Client: The target is a bacterial Rieske domain-containing protein: MTGAEKGWTLRPQAPSIGTVLGPIGQWADGAAREFVFGAGLNAFRMLVVRKGSRVFGYVNLCPHYSLPLNVRADEFLSRDGARIMCRRHLAIFTVEDGMCIDGACIGAALDCVPLQIDPEGQVVIG

The starting antibody Fv, with its heavy (HC) and light (LC) chains each numbered sequentially, is: VH: EVQLVQSGAEVKKPGASVKVSCKASGYTFTHYSIHWVRQAPGQGLEWIGYIKLKSRRPTYRRKFQGRVTMTADTSTSTVYMELSSLRSEDTAVYYCAREGDNDFIDYLAYWGQGTLVTVSS VL: DVQVTQSPSSLSASVGDRVTITCRSSQSVSNLAGLNFLSWYLHKPGKAPQLLIYEASTRASGVPDRFSGSGSGTDFTLTISSLQPEDFATYYCQQSLSDPFTFGQGTKVEIK

Backbone model:
């Protein structure tokens, strides 16, 4: 059963599947927020993007240099909310599957953190 | 066309608070941050901070932390900056400014007309 | 904080002169992609500041081509190739790579 490992789950201080991140209403449409688990240099950082009634989760590391995508807090998106951006290397990623479509790492992808919205409207890892 | 229209001049006593408004038009209000910059008499420009309108999350220059509050009302497309515990050195013209259109570069492309705040005993 | 220092503090020039203003930052204001977070503004008494140049050398819309910017990293220059009467103003450079955004102290350009 070697296929049970998910890349994001192997990272230091990764949260458990089932972790509740909060109600979807805490995101404006086209907004993104960072969540940090643990402490120190090995803290697990992830971003959650809302697009309409859907949410998308990714580990906050650019594939090019394994650095956080953002320089400033919660600044992950183009102004219109249509794209995820690495402001460090000018890479652009799709919201829906995290694929790099422009910039230094075309063909690479962000590490997906699967999310669902439970019946009470809570955003949950898993 | 992008326009930022600020509230009128204010005269305040030391220890009071002032709340300056900045009404935006001509663009999608939530797509851009609004920055605040002031200029005291005989001095240069001084950045105070900004507010991201999508999240309504402000960021303040450390010297103003605890005295400044930035808020927004999306229904009126208006940003507010409140400065409390005023002192005479807070006498300045206060400007709001909208960031530019480039997603990767930060700069202040459009400016309000300025609001003179005078603090005198 | 990134300090930004302009030179000169003031200058006097005649209409038609070439004017050069320099801006030096205490650390690089270029990001890893080589973009320069350095902009120039014109400010006249009683008026709002006006963006002239962003990303070191890109003229803002409507800015005449006599204004040009150059430089990278820590050293930047604004040039006015032929000074006009409406160019009497104070000029500011600003870095925006890191918070807080910081302005130079200003350069007052006076017409002789």
């Amino acid at each position: 059963m070697t296929g049970a490992e998910k890349g994001w789950t192997l990272r230091p201080q990764a949260p458990s599947i089932g972790t509740v991140l909060g109600p979807i209403g805490q995101w404006a449409d086209g907004a993104a927020r960072e969540f940090v688990f643990g402490a120190g240099l090995n803290a697990f950082r992830m971003l959650v993007v809302r697009k309409g009634s859907r949410v998308f989760g990714y580990v906050n590391l650019c594939p090019h240099y394994s650095l956080p995508l953002n320089v400033r807090a919660d600044e992950f998106l183009s102004r219109d909310g249509a794209r995820i951006m690495c402001r460090r290397h000018l890479a652009i990623f799709t919201v829906e599957d995290g694929m790099c479509i422009d910039g230094a790492c075309i063909g690479a992808a962000l590490d997906c953190v699967p999310l669902q919205i439970d019946p009470e409207g809570q955003v949950v890892i898993g | 066309e992008v326009q930022l229209v600020q509230s009128g001049a204010e005269v305040k006593k030391p220890g009071a608070s002032v709340k300056v408004s900045c009404k935006a038009s001509g663009y999608t209000f939530t797509h851009y941050s609004i920055h605040w910059v002031r200029q005291a008499p005989g001095q240069g420009l001084e950045w105070i901070g900004y507010i991201k309108l999508k999240s309504r999350r402000p960021t303040y220059r450390r010297k103003f932390q605890g005295r400044v509050t930035m808020t927004a009302d999306t229904s009126t497309s208006t940003v507010y900056m409140e400065l409390s515990s005023l002192r005479s050195e807070d006498t300045a013209v206060y400007y709001c400014a909208r960031e530019g259109d480039n997603d990767f570069i930060d700069y202040l492309a459009y400016w309000g007309q300025g609001t003179l705040v005078t603090v005198s005993s | 904080d990134v300090q930004v220092t302009q030179s000169p503090s003031s200058l006097s020039a005649s209409v038609g002169d070439r004017v050069t203003i320099t801006c030096r930052s205490s650390q690089s204001v270029s990001n890893l992609a080589g973009l320069n977070f350095l902009s120039w503004y014109l400010h006249k008494p009683g008026k709002a500041p006006q963006l002239l140049i962003y990303e070191a050398s890109t003229r803002a819309s409507g800015v005449p081509d006599r204004f040009s910017g150059s430089g990278s990293g820590t050293d930047f220059t604004l040039t006015i190739s032929s000074l006009q009467p409406e160019d009497f103003a104070t000029y500011y450079c600003q870095q925006s790579l890191s918070d807080p955004f910081t302005f130079g102290q200003g350069t007052k350009v006076e017409i002789k």

Consultant: All structures and binding effects here are computed predictions, not laboratory measurements.

Client: Hypothetically, would HC R56L with LC L35I and D99S make this binder worse or better?

Consultant: Far worse, by prediction. At the start, LC Leu35 rests against target Leu90, LC Asp99 forms a salt bridge with target Arg72, and HC Arg56 has no stable contact. The mutant cannot be placed reliably, so damage to those contacts is only an inference. The starting design remains our template, the best so far, on which each mutant is built.

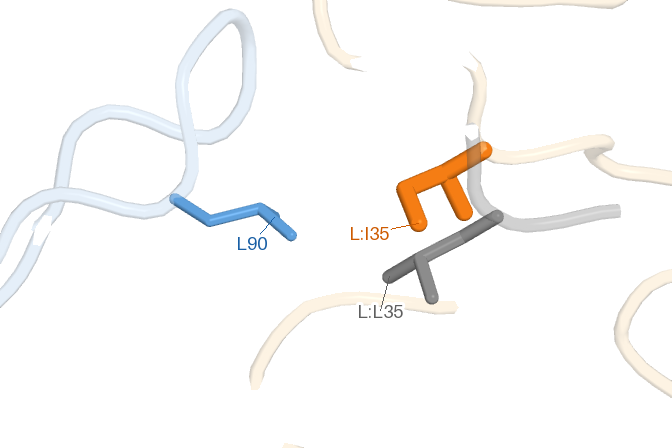
LC L35I beside target Leu90, with the old side chain gray, the new one orange and the target blue. These views use one predicted model apiece and draw its polar contacts as dashes; some don't hold up in repeat predictions, and the text doesn't count them.

Client: Is binding impaired by HC H31N and K54A?

Consultant: Yes, predicted binding is impaired. In the template, HC His31 lies against target Arg79 and Asp80, and HC Lys54 against target Ala31. Smaller side chains may cover that surface less well, but the mutant's position is too uncertain to tell.

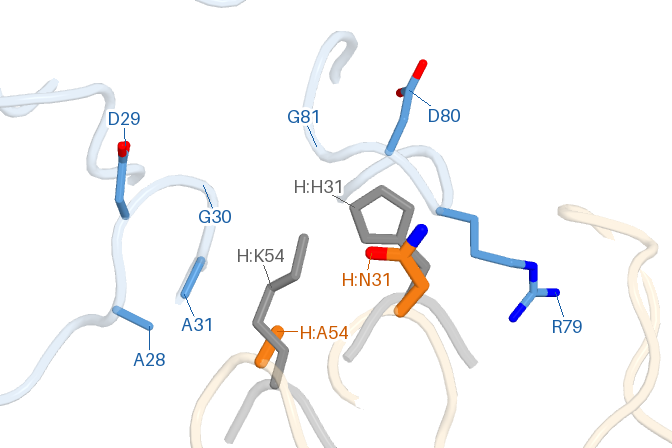
HC K54A and H31N near target Ala31, Arg79 and Asp80.

Client: Good or bad for binding: HC K54A and N102S with LC D99T?

Consultant: Bad, the predictions say. The mutations remove the lysine touching target Ala31 and the charge paired with target Arg72. HC Asn102 hydrogen-bonds to target Arg79 through its backbone, which serine could also do. Without a dependable model of the complex, I cannot divide the blame.

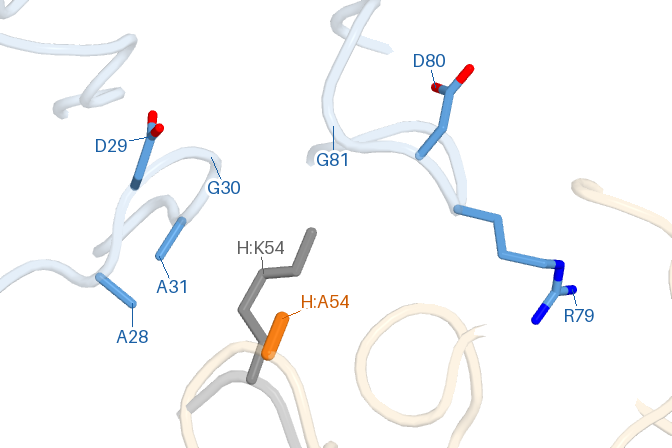
HC K54A with target Gly30, Ala31 and Arg79.

Client: Verdict on HC H31K and Y50Q with LC N31E?

Consultant: Detrimental, as computed. HC His31 loses the ring that meets target Arg79 and Asp80. HC Tyr50 only grazes target Arg72 and Glu75 in the template, as LC Asn31 does target Arg87, Arg88 and Leu90. No clear binding arrangement emerges to show what the replacements do.

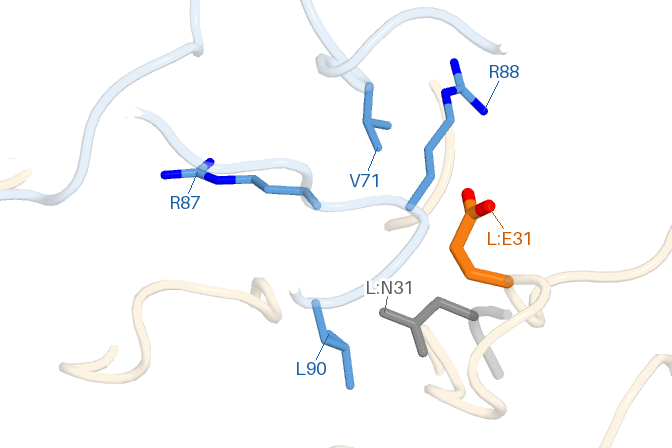
LC N31E near target Arg87, Arg88 and Leu90.

Client: Could you assess whether HC K52Y and N102S with LC A33M make a better or a worse binder?

Consultant: A far better binder, by prediction, and this becomes the template. HC Tyr52 gives up lysine's salt bridge to target Glu75 but still lies against that residue. HC Ser102 keeps the backbone hydrogen bond to target Arg79, and LC Met33 meets target His89 and Leu90, as alanine does.

Nearby, HC Tyr50 settles against target Arg72 and Glu75 and hydrogen-bonds to that arginine. Meanwhile, LC Ser96 and Asp99 lose their bonds to target Arg72, and HC Asp103 its salt bridge to target Arg79. Fuller packing by tyrosine and methionine may outweigh those losses, though no single mutation can take the credit.

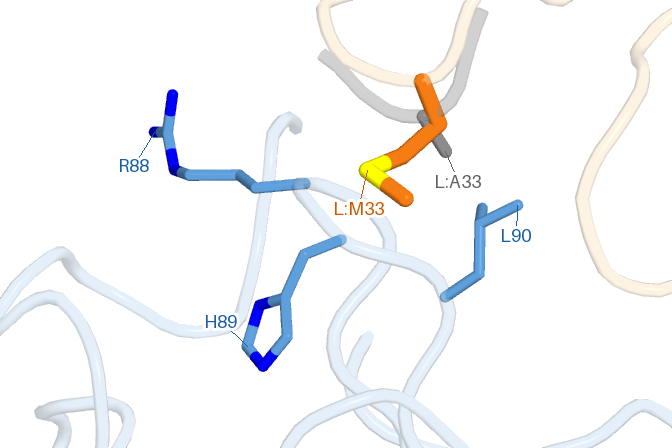
LC A33M beside target Arg88, His89 and Leu90.

Client: Hypothetically, would HC I34F, G100S and D106Q make binding worse or better?

Consultant: Much worse, as modelled. HC Asp106 forms salt bridges with target Arg72 and Arg87, whereas neutral glutamine merely leans on the former. HC Tyr50 also loses its hydrogen bonds to target Arg72 and Glu75. HC Ser100 keeps the backbone bond to target Arg79, and HC position 34 makes no lasting contact either way. Lost charge pairing is one plausible contributor.

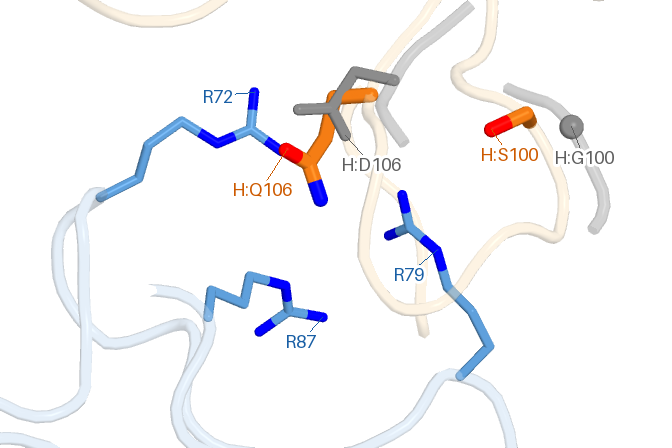
HC D106Q and G100S with target Arg72, Arg79 and Arg87.

Client: Is binding impaired by HC H31Y and D106T with LC S96R?

Consultant: Yes, severely, according to the predictions. Threonine cannot supply HC Asp106's salt bridges, and tyrosine puts a larger ring where HC His31 meets target Arg79 and Asp80. LC Ser96, without a stable contact in the template, gains a positive charge that may suit this arginine-rich site poorly. The mutant has no trustworthy placement to confirm that.

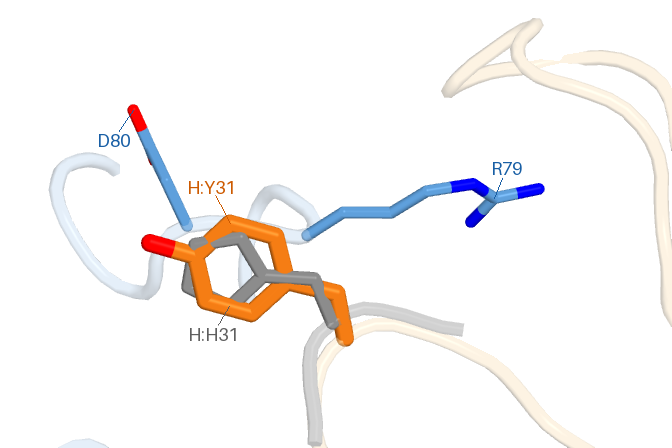
HC H31Y beside target Arg79 and Asp80.

Client: Good or bad for binding: HC K54R and R56G?

Consultant: Good, by prediction, so both join the template. HC Lys54 by now lies against target Leu77 and Arg79 and hydrogen-bonds to the latter's backbone. Arginine keeps that bond, adds one to the backbone of target Gly30, and fits against target Gly30, Ala31 and Leu77. Its broad guanidinium group seems suited to bridging backbone carbonyls.

HC Asp106 also gains a salt bridge to target Arg79. HC position 56 has no persistent contact before or after, but glycine could help by altering the loop, so the gain belongs to the pair.

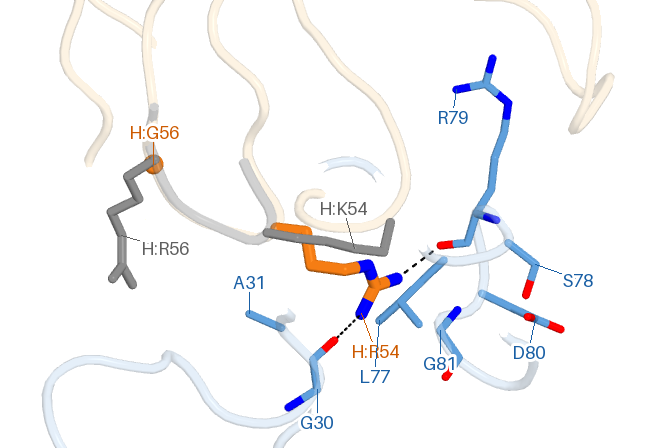
HC K54R and R56G with target Gly30, Ala31, Leu77 and Arg79.

Client: Verdict on HC Y52R and S102N with LC M33A?

Consultant: Strongly detrimental, as computed. HC Arg52 gains a salt bridge to target Glu75 and a hydrogen bond to the backbone of target Ala73, while the two reverted residues keep their partners. Elsewhere, HC Phe104 loses its backbone bond to target Arg87, and HC Asp106 its salt bridge to target Arg79. An attractive local charge pair apparently cannot offset a poorer overall fit.

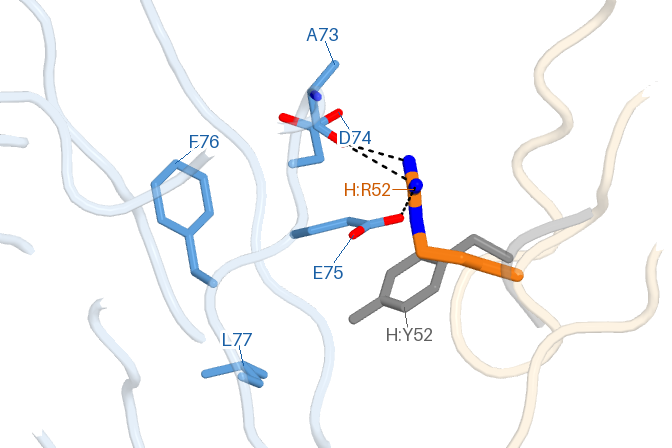
HC Y52R near target Ala73, Asp74 and Glu75.

Client: Could you assess whether HC E99D and D101W with LC L35G make a better or a worse binder?

Consultant: A far worse binder is expected. HC Glu99 forms a salt bridge with target Arg79, which the shorter aspartate may struggle to reach. Tryptophan adds bulk where HC Asp101 just brushes that arginine, and glycine removes LC Leu35's side chain from target Leu90. These are guesses, since the mutant finds no convincing position.

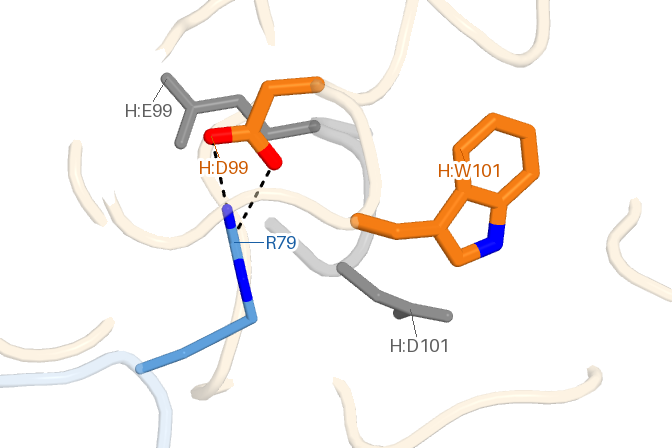
HC E99D and D101W beside target Arg79.

Client: Hypothetically, would HC Y52K and S102W make binding worse or better?

Consultant: Far worse, the predictions say. HC Lys52 still touches target Glu75, without a salt bridge, and HC Trp102 keeps the backbone bond to target Arg79. However, HC Tyr50 loses its packing against target Arg72, and HC Phe104 its backbone bond to target Arg87. This again hints that tyrosine suits HC position 52, although tryptophan's bulk could also be responsible.

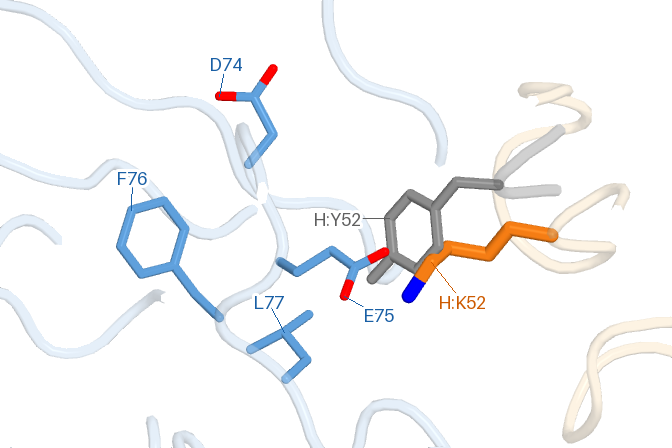
HC Y52K near target Asp74, Glu75 and Leu77.

Client: Is binding impaired by HC S33Y, Y50F and D103E?

Consultant: Yes, predicted binding is greatly impaired. Phenylalanine lacks the hydroxyl that lets HC Tyr50 hydrogen-bond to target Arg72 and Glu75. HC Asp103 sits against target Ser78 and bonds to the backbone of target Arg79, a fit that longer glutamate might spoil. Tyrosine could crowd the spot where HC Ser33 skims that arginine. The modelled complex is too uncertain to separate these possibilities.

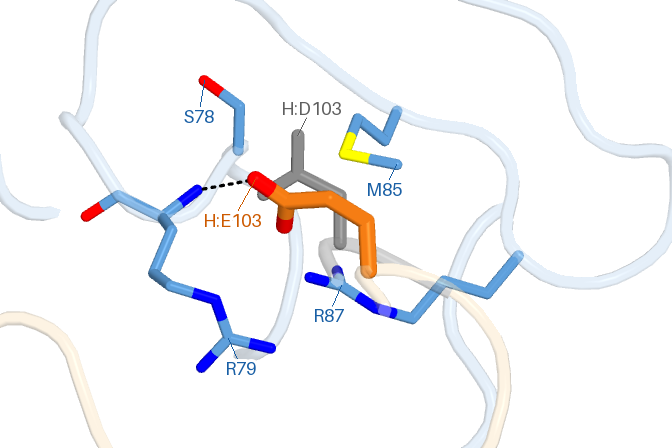
HC D103E with target Ser78, Arg79, Met85 and Arg87.

Client: Good or bad for binding: HC G100Q with LC S96D?

Consultant: Very bad, as modelled. HC Gln100 retains the backbone bond to target Arg79, LC Asp96 loses serine's faint touch on target Arg72, and HC Arg57 slips off target Ala73. Those small changes do not explain so large a drop. Perhaps the loop needs glycine's small size or flexibility.

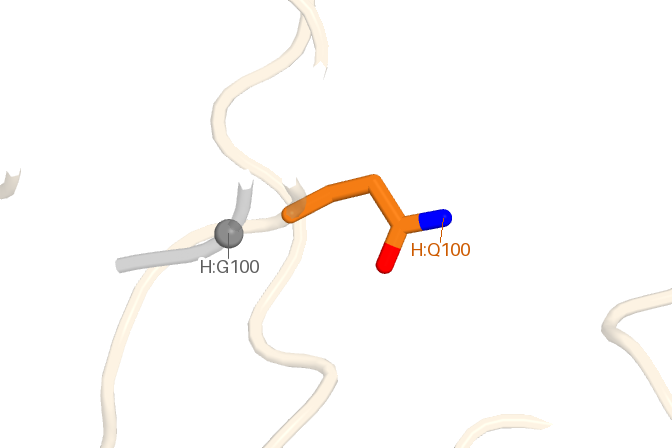
HC G100Q, with no target residue near enough to be drawn.

Client: Verdict on HC D106K with LC S96D?

Consultant: Detrimental, by prediction. HC Asp106 pairs with target Arg72, Arg79 and Arg87, whereas lysine pairs with target Glu75. HC Glu99 also loses its packing against target Arg79, and LC Asp96 again finds no stable partner. The new salt bridge probably makes up only part of the loss.

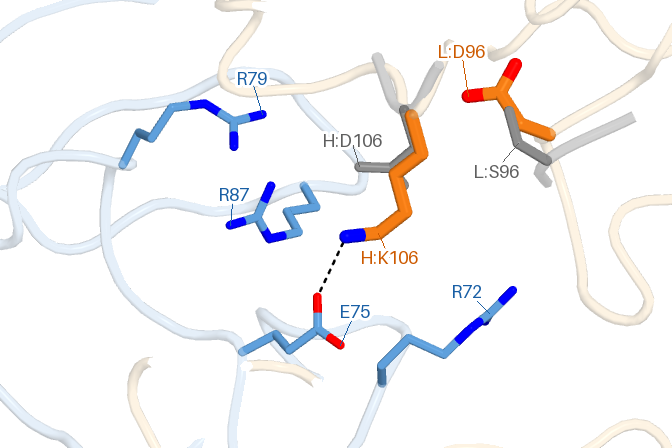
HC D106K and LC S96D with target Arg72, Glu75, Arg79 and Arg87.

Client: Could you assess whether HC H31Y and R54A make a better or a worse binder?

Consultant: A much worse binder, as computed. HC Tyr31 preserves histidine's contacts with target Arg79 and Asp80. HC Ala54 loses arginine's hydrogen bonds to the target backbone and scarcely reaches target Ala28 and Ala31, while HC Asp106 loses its salt bridge to target Arg79. Shortening the arginine looks the likelier cause, though it is not isolated.

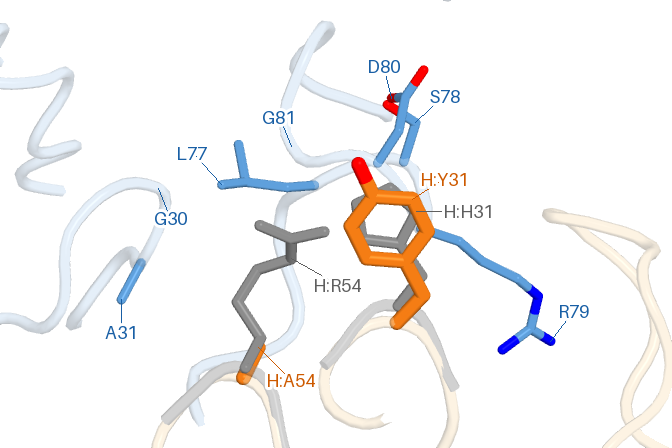
HC R54A and H31Y with target Gly30, Ala31, Arg79 and Asp80.

Client: Hypothetically, would HC R54W and F104G make binding worse or better?

Consultant: Far worse, by prediction. HC Phe104 nestles against target Met85, Arg87, Leu90 and Ile92, a largely hydrophobic patch that glycine hardly reaches. HC Trp54 keeps the bond to the backbone of target Gly30, loses that to target Arg79, and shifts onto target Asp80 and Gly81. Uncovering the patch is probably costly, but both mutations may contribute.

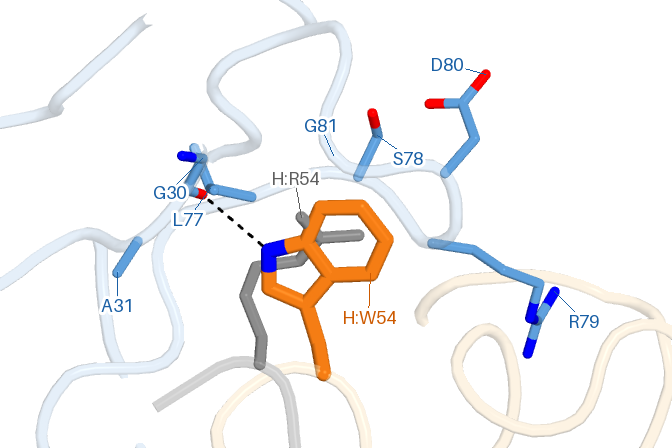
HC R54W near target Gly30, Arg79, Asp80 and Gly81.

Client: Is binding impaired by HC Y32E and R57H with LC D99S?

Consultant: Yes, heavily, in the predictions. HC Tyr32 rests against target Arg79, while glutamate makes no lasting contact despite its complementary charge. HC His57 still meets target Ala73 but lacks arginine's salt bridge to target Asp74. LC Ser99 gives up only a marginal contact with target Arg72, so the HC mutations seem the likelier causes.

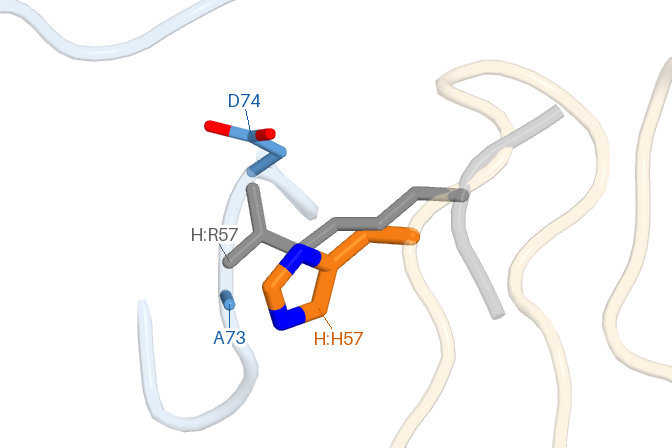
HC R57H beside target Ala73 and Asp74.

Client: Which design is best overall?

Consultant: The template carrying HC K52Y, K54R, R56G and N102S with LC A33M. It is predicted to bind far better than the starting design, and its interface is modelled with confidence. Its sequence is: VH: EVQLVQSGAEVKKPGASVKVSCKASGYTFTHYSIHWVRQAPGQGLEWIGYIYLRSGRPTYRRKFQGRVTMTADTSTSTVYMELSSLRSEDTAVYYCAREGDSDFIDYLAYWGQGTLVTVSS VL: DVQVTQSPSSLSASVGDRVTITCRSSQSVSNLMGLNFLSWYLHKPGKAPQLLIYEASTRASGVPDRFSGSGSGTDFTLTISSLQPEDFATYYCQQSLSDPFTFGQGTKVEIK

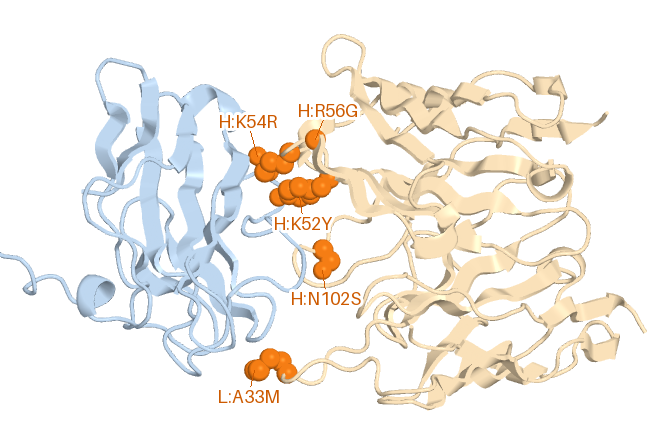
The whole final complex, with the target pale blue, the binder pale orange and side chains that differ from the start as orange spheres.

Client: What does this target want from a binder?

Consultant: The predictions favor acidic side chains facing its arginines: HC Glu99 at target Arg79, and HC Asp106 among target Arg72, Arg79 and Arg87. Target Arg79 is also held by HC Asp103, the backbones of the small HC Gly100 and Ser102, and the rings of HC His31 and Tyr32.

They favor aromatic residues around target Arg72 and Glu75, namely HC Tyr50 with its hydroxyl, HC Tyr52 and LC Phe101. The patch around target Leu90 takes substantial hydrophobic side chains: HC Phe104, LC Met33 and LC Leu35. Arginine suits HC position 54, reaching the target backbone at Gly30 and Arg79, and HC position 57, pairing with target Asp74.

They disfavor removing those acids, trimming the hydrophobic residues or HC Arg54, enlarging HC Gly100 or Ser102, and trading an aromatic contact for a seemingly complementary charge. Because the mutations come in groups, each preference at a single position remains an inference.